Interviewer: The target is a NifU N-terminal domain-containing protein from the NIF iron-sulfur cluster assembly system of Alphaproteobacteria: MSDSDAALAALYQPRIREHAARVRADRRLATPDVTVTCRSPVCGSMLTLDLVFHEDKLAQVGWKARACTLGMASLGIVARAGIGQTENQIADVGRQLSALLQGETVAFPDPWGELDLFCAARTFPTRFGSIALPFQAIAQGFAEVN

The starting design is a 74-residue minibinder: NRAAQLRNQIIFQAMDLKEFKIVSKNERLIREATRKFRSVRRRLLRYIRRRDFARGKRLAVKYEDFFFSVMNDQ

Predicted starting complex, target first:
Amino acid sequence: MSDSDAALAALYQPRIREHAARVRADRRLATPDVTVTCRSPVCGSMLTLDLVFHEDKLAQVGWKARACTLGMASLGIVARAGIGQTENQIADVGRQLSALLQGETVAFPDPWGELDLFCAARTFPTRFGSIALPFQAIAQGFAEVN
Amino acid sequence: NRAAQLRNQIIFQAMDLKEFKIVSKNERLIREATRKFRSVRRRLLRYIRRRDFARGKRLAVKYEDFFFSVMNDQ
């Protein structure tokens, strides 16, 4: 088994699969403030998010995700950790995730610690867009309501 | 290295198919997804050998769009 195969096996660890499983089934919201759809520019992943905001914070998230397992896992983390966060807080974490994927050492603030699981994805740049999709979609949602 | 990037995309496609087989109860869709993947993998490897990375990338993205939209839909 090559080093790439070992890194890939470590990346598809149980916690990643666990986060992905939470969002595999569609969970749409009946009355969202905004609905956004984003696609990864490099892979075939697509994400539709229903977003509800209260007092400039993300209050509820619904989804229909058609993404690779890593993109699904990212959404699973974001759908829990993003609740109660402001636009700037979520955008800052998105930039930290990008830096992590580029190889930098990053300390995610609470409650975003599970994003550290994507350290193992650093050598797989074709998946960076899918991992970032939830942040892209939320940023678009905030932009559309502000 | 563009060839390595495409080979890694094939590896991820195989891993996502494996995940689909674990979570799906639809044997017909599992068989269809497996057959489609084998066909696409063969074509991607041919594009890699011919160093046609532009066509290889387009095929990989097209297949993944199809796979995630159709085969992951519950």

Where do they meet?

Designer: On binder helix 1, F12 nestles among target L8, L11, Y12, L70, F124 and R127, D16 hydrogen-bonds to target Y12 and T69, and E19 forms salt bridges with target R17 and R24. Helix 3 covers the target loops around C43 and C68. Every structure and binding effect we discuss is computed, not measured.

Interviewer: Each variant modifies the best binder so far, the incumbent. True or false: Q to R at position 9, with F to L at 68, boosts affinity.

Designer: False; predicted affinity goes down. Binder Q9 rests against target T126, and binder F68 spans target G44, S45 and R66 through C68. Leucine may cover less of that surface, but the variant has no reliable pose, and either replacement could be responsible.

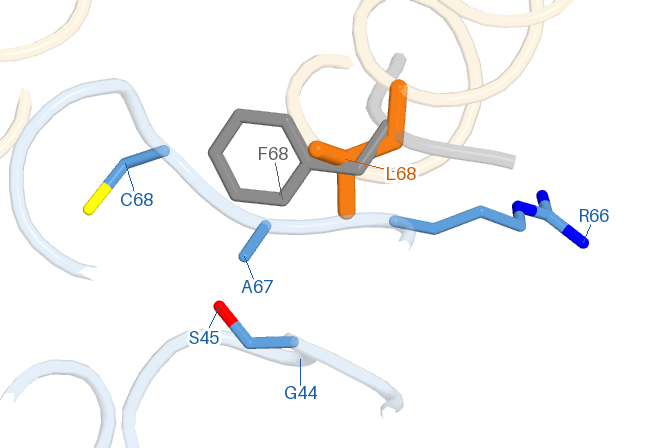
F to L at position 68 beside target G44, S45 and R66 through C68, with the old side chain gray, the new orange and target residues blue. In every panel, a dashed line is a polar contact in that particular model; the description keeps to bonds found in a majority of the models.

Interviewer: Does E to I at position 19 reduce the binder's hold?

Designer: Yes, the predicted hold is reduced. Isoleucine's placement is uncertain, but an uncharged side chain cannot keep the salt bridges to target R17 and R24.

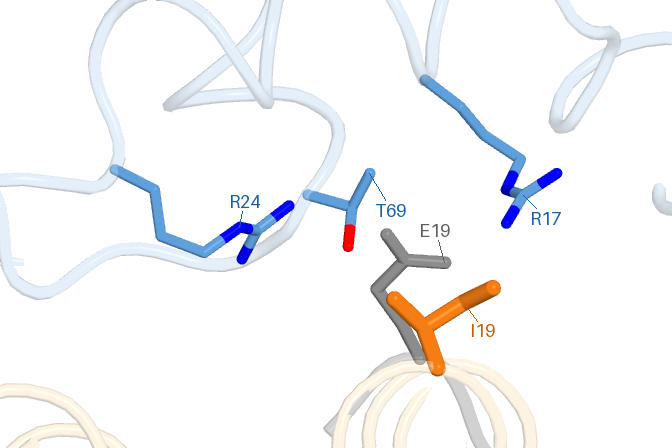
E to I at position 19, overlaid on the incumbent's pose, near target R17 and R24.

Interviewer: What is the net effect of F to D at position 12, with D to R at 73?

Designer: A net loss in predicted binding, with no dependable pose. One replacement puts charge into a largely hydrophobic pocket; the other reverses the loop charge that pairs with target R66. Either could hurt.

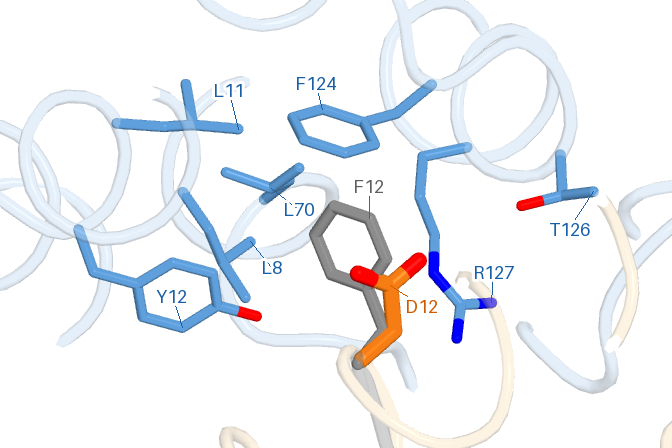
F to D at position 12, overlaid on the incumbent's pose, among target L8, Y12, L70 and F124.

Interviewer: True or false: V to A at position 61 raises affinity.

Designer: False; computed affinity falls. The valine, on helix 3, touches target C43. Alanine is probably too short to reach, though its placement is unresolved.

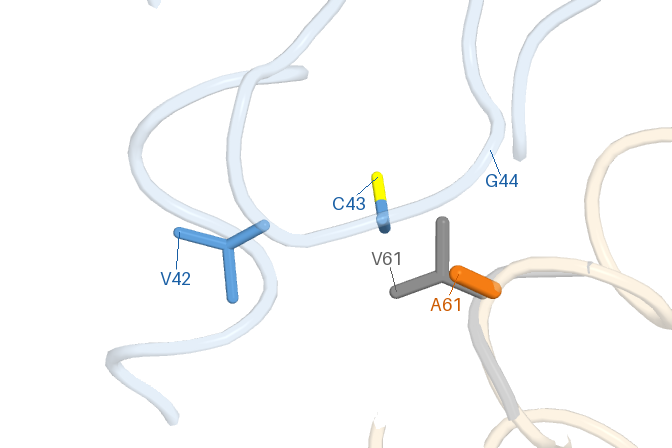
V to A at position 61, overlaid on the incumbent's pose, beside target C43.

Interviewer: Does F to Y at position 12, with D to R at 16, loosen the hold?

Designer: Yes, the modelled hold weakens, and no trustworthy pose emerges. Tyrosine adds a hydroxyl to a greasy pocket, while arginine cannot mimic aspartate as a hydrogen-bond acceptor for target Y12 and T69. Their effects cannot be separated here.

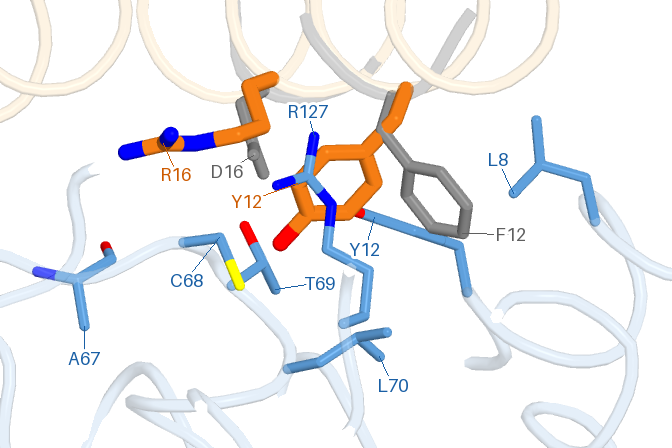
F to Y at position 12 and D to R at 16, overlaid on the incumbent's pose, near target Y12, T69 and L70.

Interviewer: What is the net effect of I to A at position 11?

Designer: A net gain in predicted binding, making this the incumbent. Isoleucine leans on target L8, which alanine only grazes. However, binder D16 now packs against target Y12, and binder N72 gains a hydrogen bond to target R24 and contact with target M72. Less bulk on helix 1 may let the binder settle better.

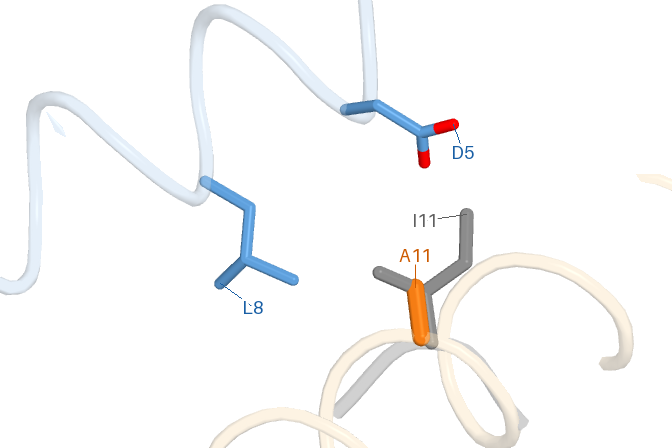
I to A at position 11 near target D5 and L8.

Interviewer: True or false: D to N at position 16, with S to W at 69, boosts affinity.

Designer: False; predicted affinity drops sharply, leaving no reliable pose. Asparagine may weaken the hydrogen bonds to target Y12 and T69, or tryptophan may crowd target R66, which serine just brushes.

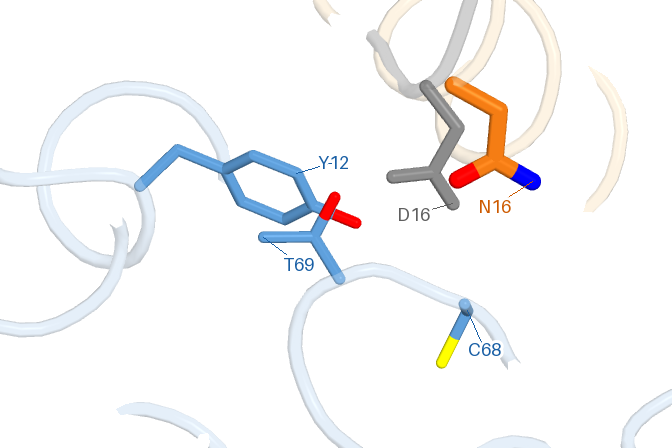
D to N at position 16, overlaid on the incumbent's pose, beside target Y12, C68 and T69.

Interviewer: Does V to T at position 23 reduce the hold?

Designer: Yes, the predicted hold is greatly reduced. This helix 1 valine lies against target R24. Threonine is similarly sized but more polar; without a dependable pose, the contacts don't explain so large a loss.

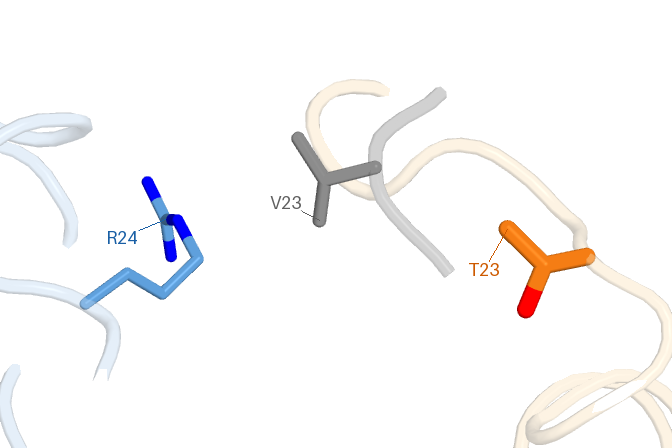
V to T at position 23, overlaid on the incumbent's pose, beside target R24.

Interviewer: What is the net result of I to W at position 22?

Designer: A large loss in computed binding. Isoleucine, on helix 1, only skims target R17. The bulky indole may not fit there, although its position is uncertain.

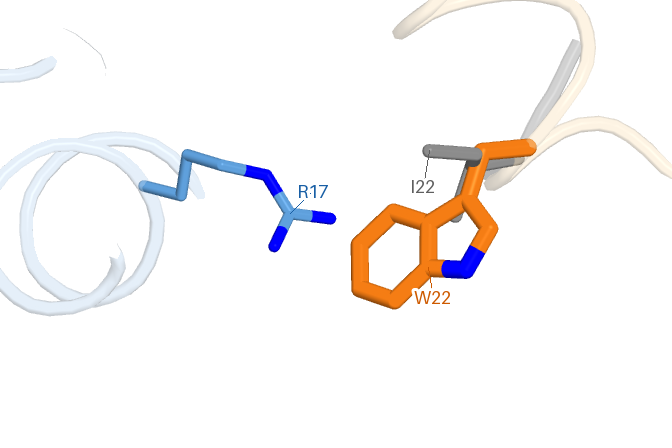
I to W at position 22, overlaid on the incumbent's pose, beside target R17.

Interviewer: True or false: S to F at position 69 improves affinity.

Designer: False; expected affinity falls steeply, and the pose is unresolved. Both variants with an aromatic at this helix 3 position fare badly, suggesting little room beside target R66.

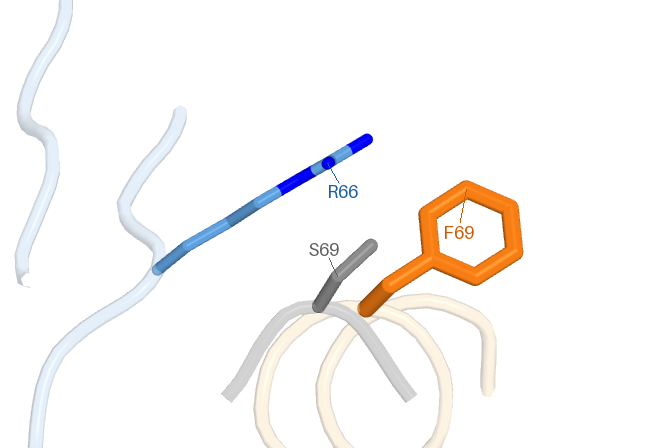
S to F at position 69 beside target R66.

Interviewer: Does N to E at position 8 weaken the hold?

Designer: No, the predicted hold becomes much firmer, and E8 joins A11 in the incumbent. Asparagine touches target F124. Glutamate keeps that contact and reaches target T126, hydrogen-bonding to both its side chain and backbone. That longer reach from helix 1 probably explains the gain. Meanwhile, binder E64 trades its salt bridge with target R127 for contact with target C43.

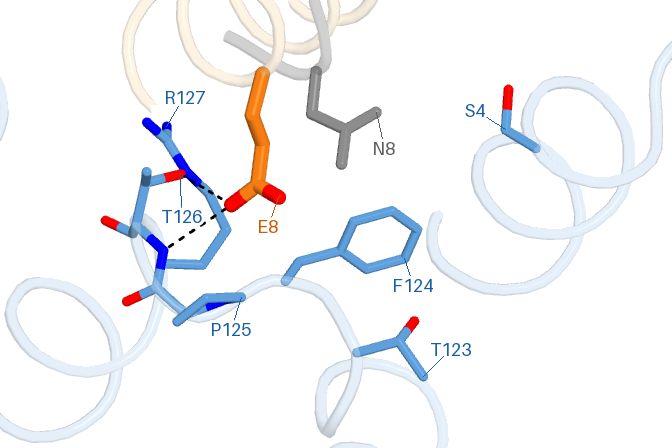
N to E at position 8 near target F124, T126 and R127.

Interviewer: What is the net effect of E to I at position 19 on this incumbent?

Designer: A large net loss in predicted binding. Isoleucine rests against target Y12 and R17 but forfeits the salt bridges to target R17 and R24. Binder E64 regains its bridge to target R127, yet neither that nor the hydrophobic contact appears to compensate.

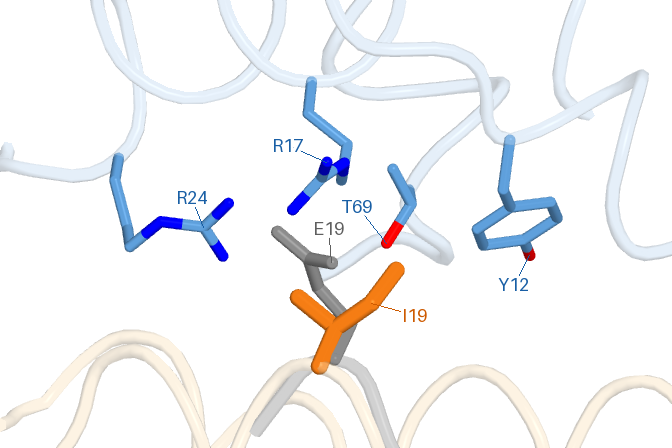
E to I at position 19 near target Y12, R17 and R24.

Interviewer: True or false: V to L at position 61 boosts affinity.

Designer: False; predicted affinity stays about level, so valine stays. Both touch target C43. Given alanine's result, this position seems to need enough bulk to reach, with no reward for more.

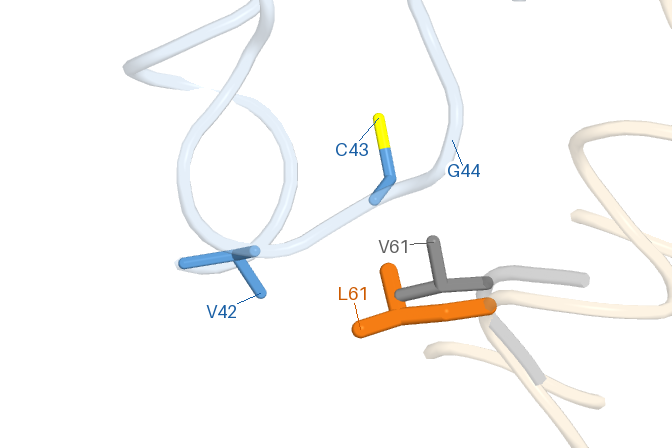
V to L at position 61 beside target V42, C43 and G44.

Interviewer: Does E to Q at position 64 reduce the hold?

Designer: Yes, the modelled hold is far weaker. Glutamine still touches target C43 but loses the hydrogen bond to the target's G44 backbone. Binder V61 also leaves target C43, and binder N72 loses its bond to target R24. The carboxylate, a stronger acceptor, may anchor helix 3.

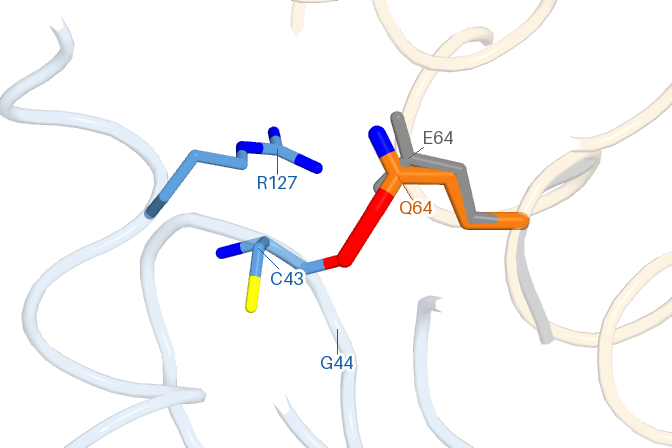
E to Q at position 64 near target C43, G44 and R127.

Interviewer: What is the net effect of F to D at position 12, with K to F at 57?

Designer: A large predicted loss, without a reliable pose. Binder K57, on helix 3, hardly reaches target P41 and V42. Removing the binder's F12 ring from its pocket seems the likelier cause, though that isn't isolated.

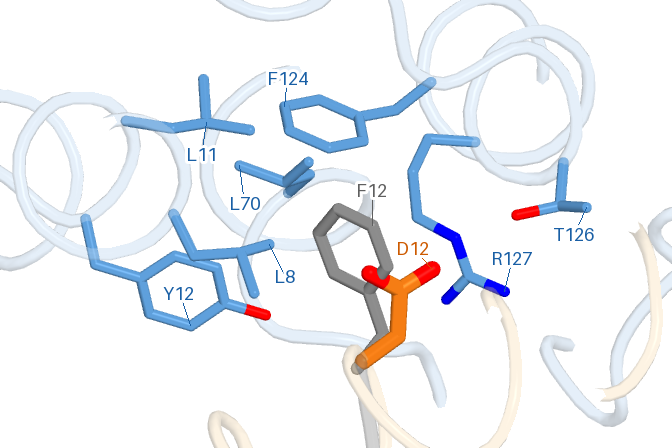
F to D at position 12, overlaid on the incumbent's pose, among target L8, L11, L70 and F124.

Interviewer: True or false: D to Q at position 65, with F to E at 66, raises affinity.

Designer: True, predicted affinity goes up, and both helix 3 replacements enter the incumbent. Binder D65 by now only grazes target R39 and G44, whereas the longer glutamine settles against that glycine. Position 66 makes no lasting target contact either way. Binder N72 loses contacts with target A67 and M72, but binder D73 escapes a like-charge encounter with target D26. Neither replacement can take sole credit.

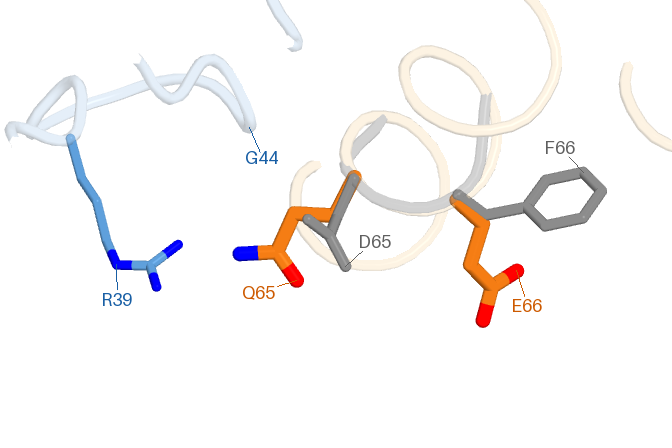
D to Q at position 65 and F to E at 66, with target R39 and G44.

Interviewer: Does F to D at position 12, with D to R at 73, loosen this incumbent's hold?

Designer: Yes, the computed hold weakens greatly, again with no dependable pose. The accumulated gains apparently cannot offset losing both the pocket's ring and the salt bridge to target R66.

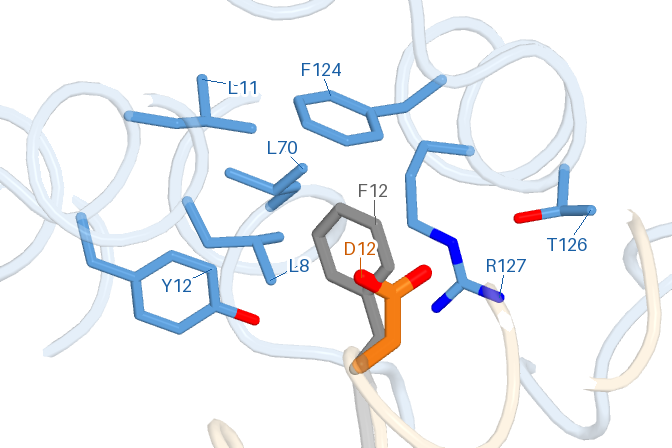
F to D at position 12, overlaid on the incumbent's pose, among target Y12, L70, F124 and R127.

Interviewer: What is the net effect of D to V at position 16, with K to L at 57?

Designer: A large loss in modelled binding. Leucine gains contact with target V42, but valine cannot hydrogen-bond to target Y12 and T69. Helix 1 seems to shift: binder F12 leaves target L8 and Y12 for C68, and binder Q5 leaves target T126, while binder K18 pairs with target D5. The missing hydrogen bonds are a plausible, unproven cause.

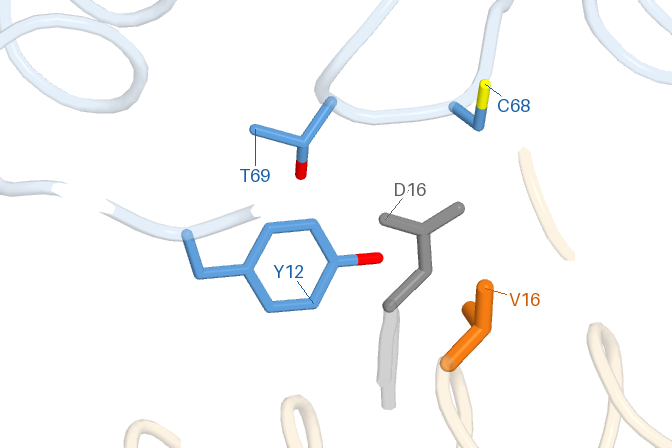
D to V at position 16 beside target Y12, C68 and T69.

Interviewer: True or false: F to I at position 68, with N to D at 72, boosts affinity.

Designer: False; predicted affinity drops sharply. Of the ring's broad footprint, isoleucine keeps only target R66. Aspartate gains a salt bridge to that arginine but lacks asparagine's bond to target R24. Binder V61 loses target C43 and binder E64 its bond to target G44, so the pair may unseat helix 3.

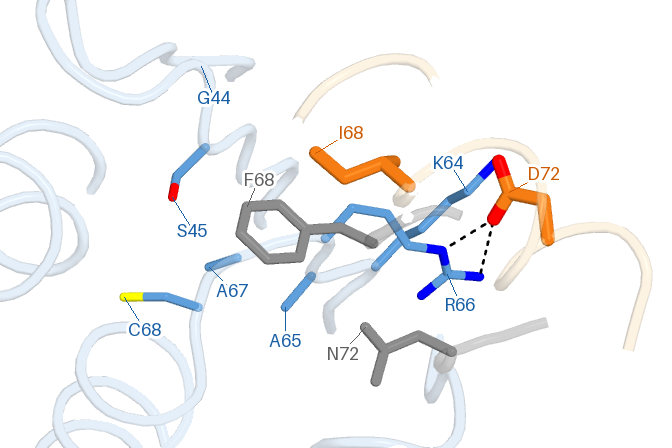
F to I at position 68 and N to D at 72 near target G44, S45 and R66 through C68.

Interviewer: Which design is best overall?

Designer: The one carrying E8, A11, Q65 and E66, predicted to bind far better than the start, with a confidently modelled interface: NRAAQLREQIAFQAMDLKEFKIVSKNERLIREATRKFRSVRRRLLRYIRRRDFARGKRLAVKYEQEFFSVMNDQ

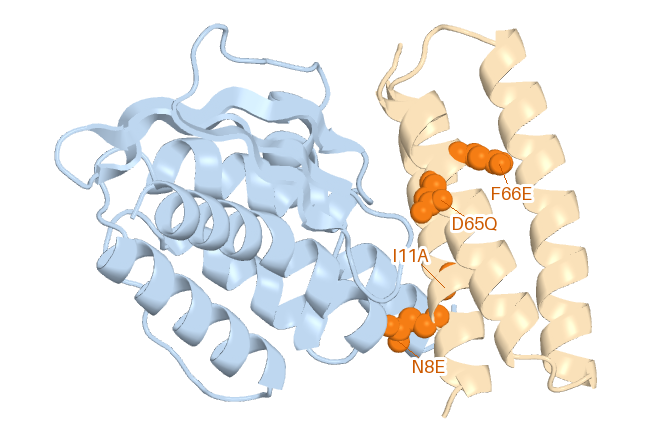
The final complex, with the target pale blue, the binder pale orange and side chains that differ from the start as orange spheres.

Interviewer: What does this target want from a binder?

Designer: On helix 1, the predictions favor well-placed carboxylates: E8 for target T126, D16 for target Y12 and T69, and E19 for target R17. They favor phenylalanine at 12 in the hydrophobic pocket and a small residue at 11.

On helix 3, they favor valine or leucine at 61 against target C43, glutamate at 64 for the target's G44 backbone, phenylalanine at 68 across the loops, and Q65 with E66. Binder N72 and D73 engage target R24 and R66. The evidence for positions 12, 16, 65, 66, 68, 72 and 73 comes only from paired replacements.

The predictions disfavor removing the anchoring carboxylates or rings, placing bulky aromatics at 22 or 69, shrinking 61 to alanine, and putting threonine at 23.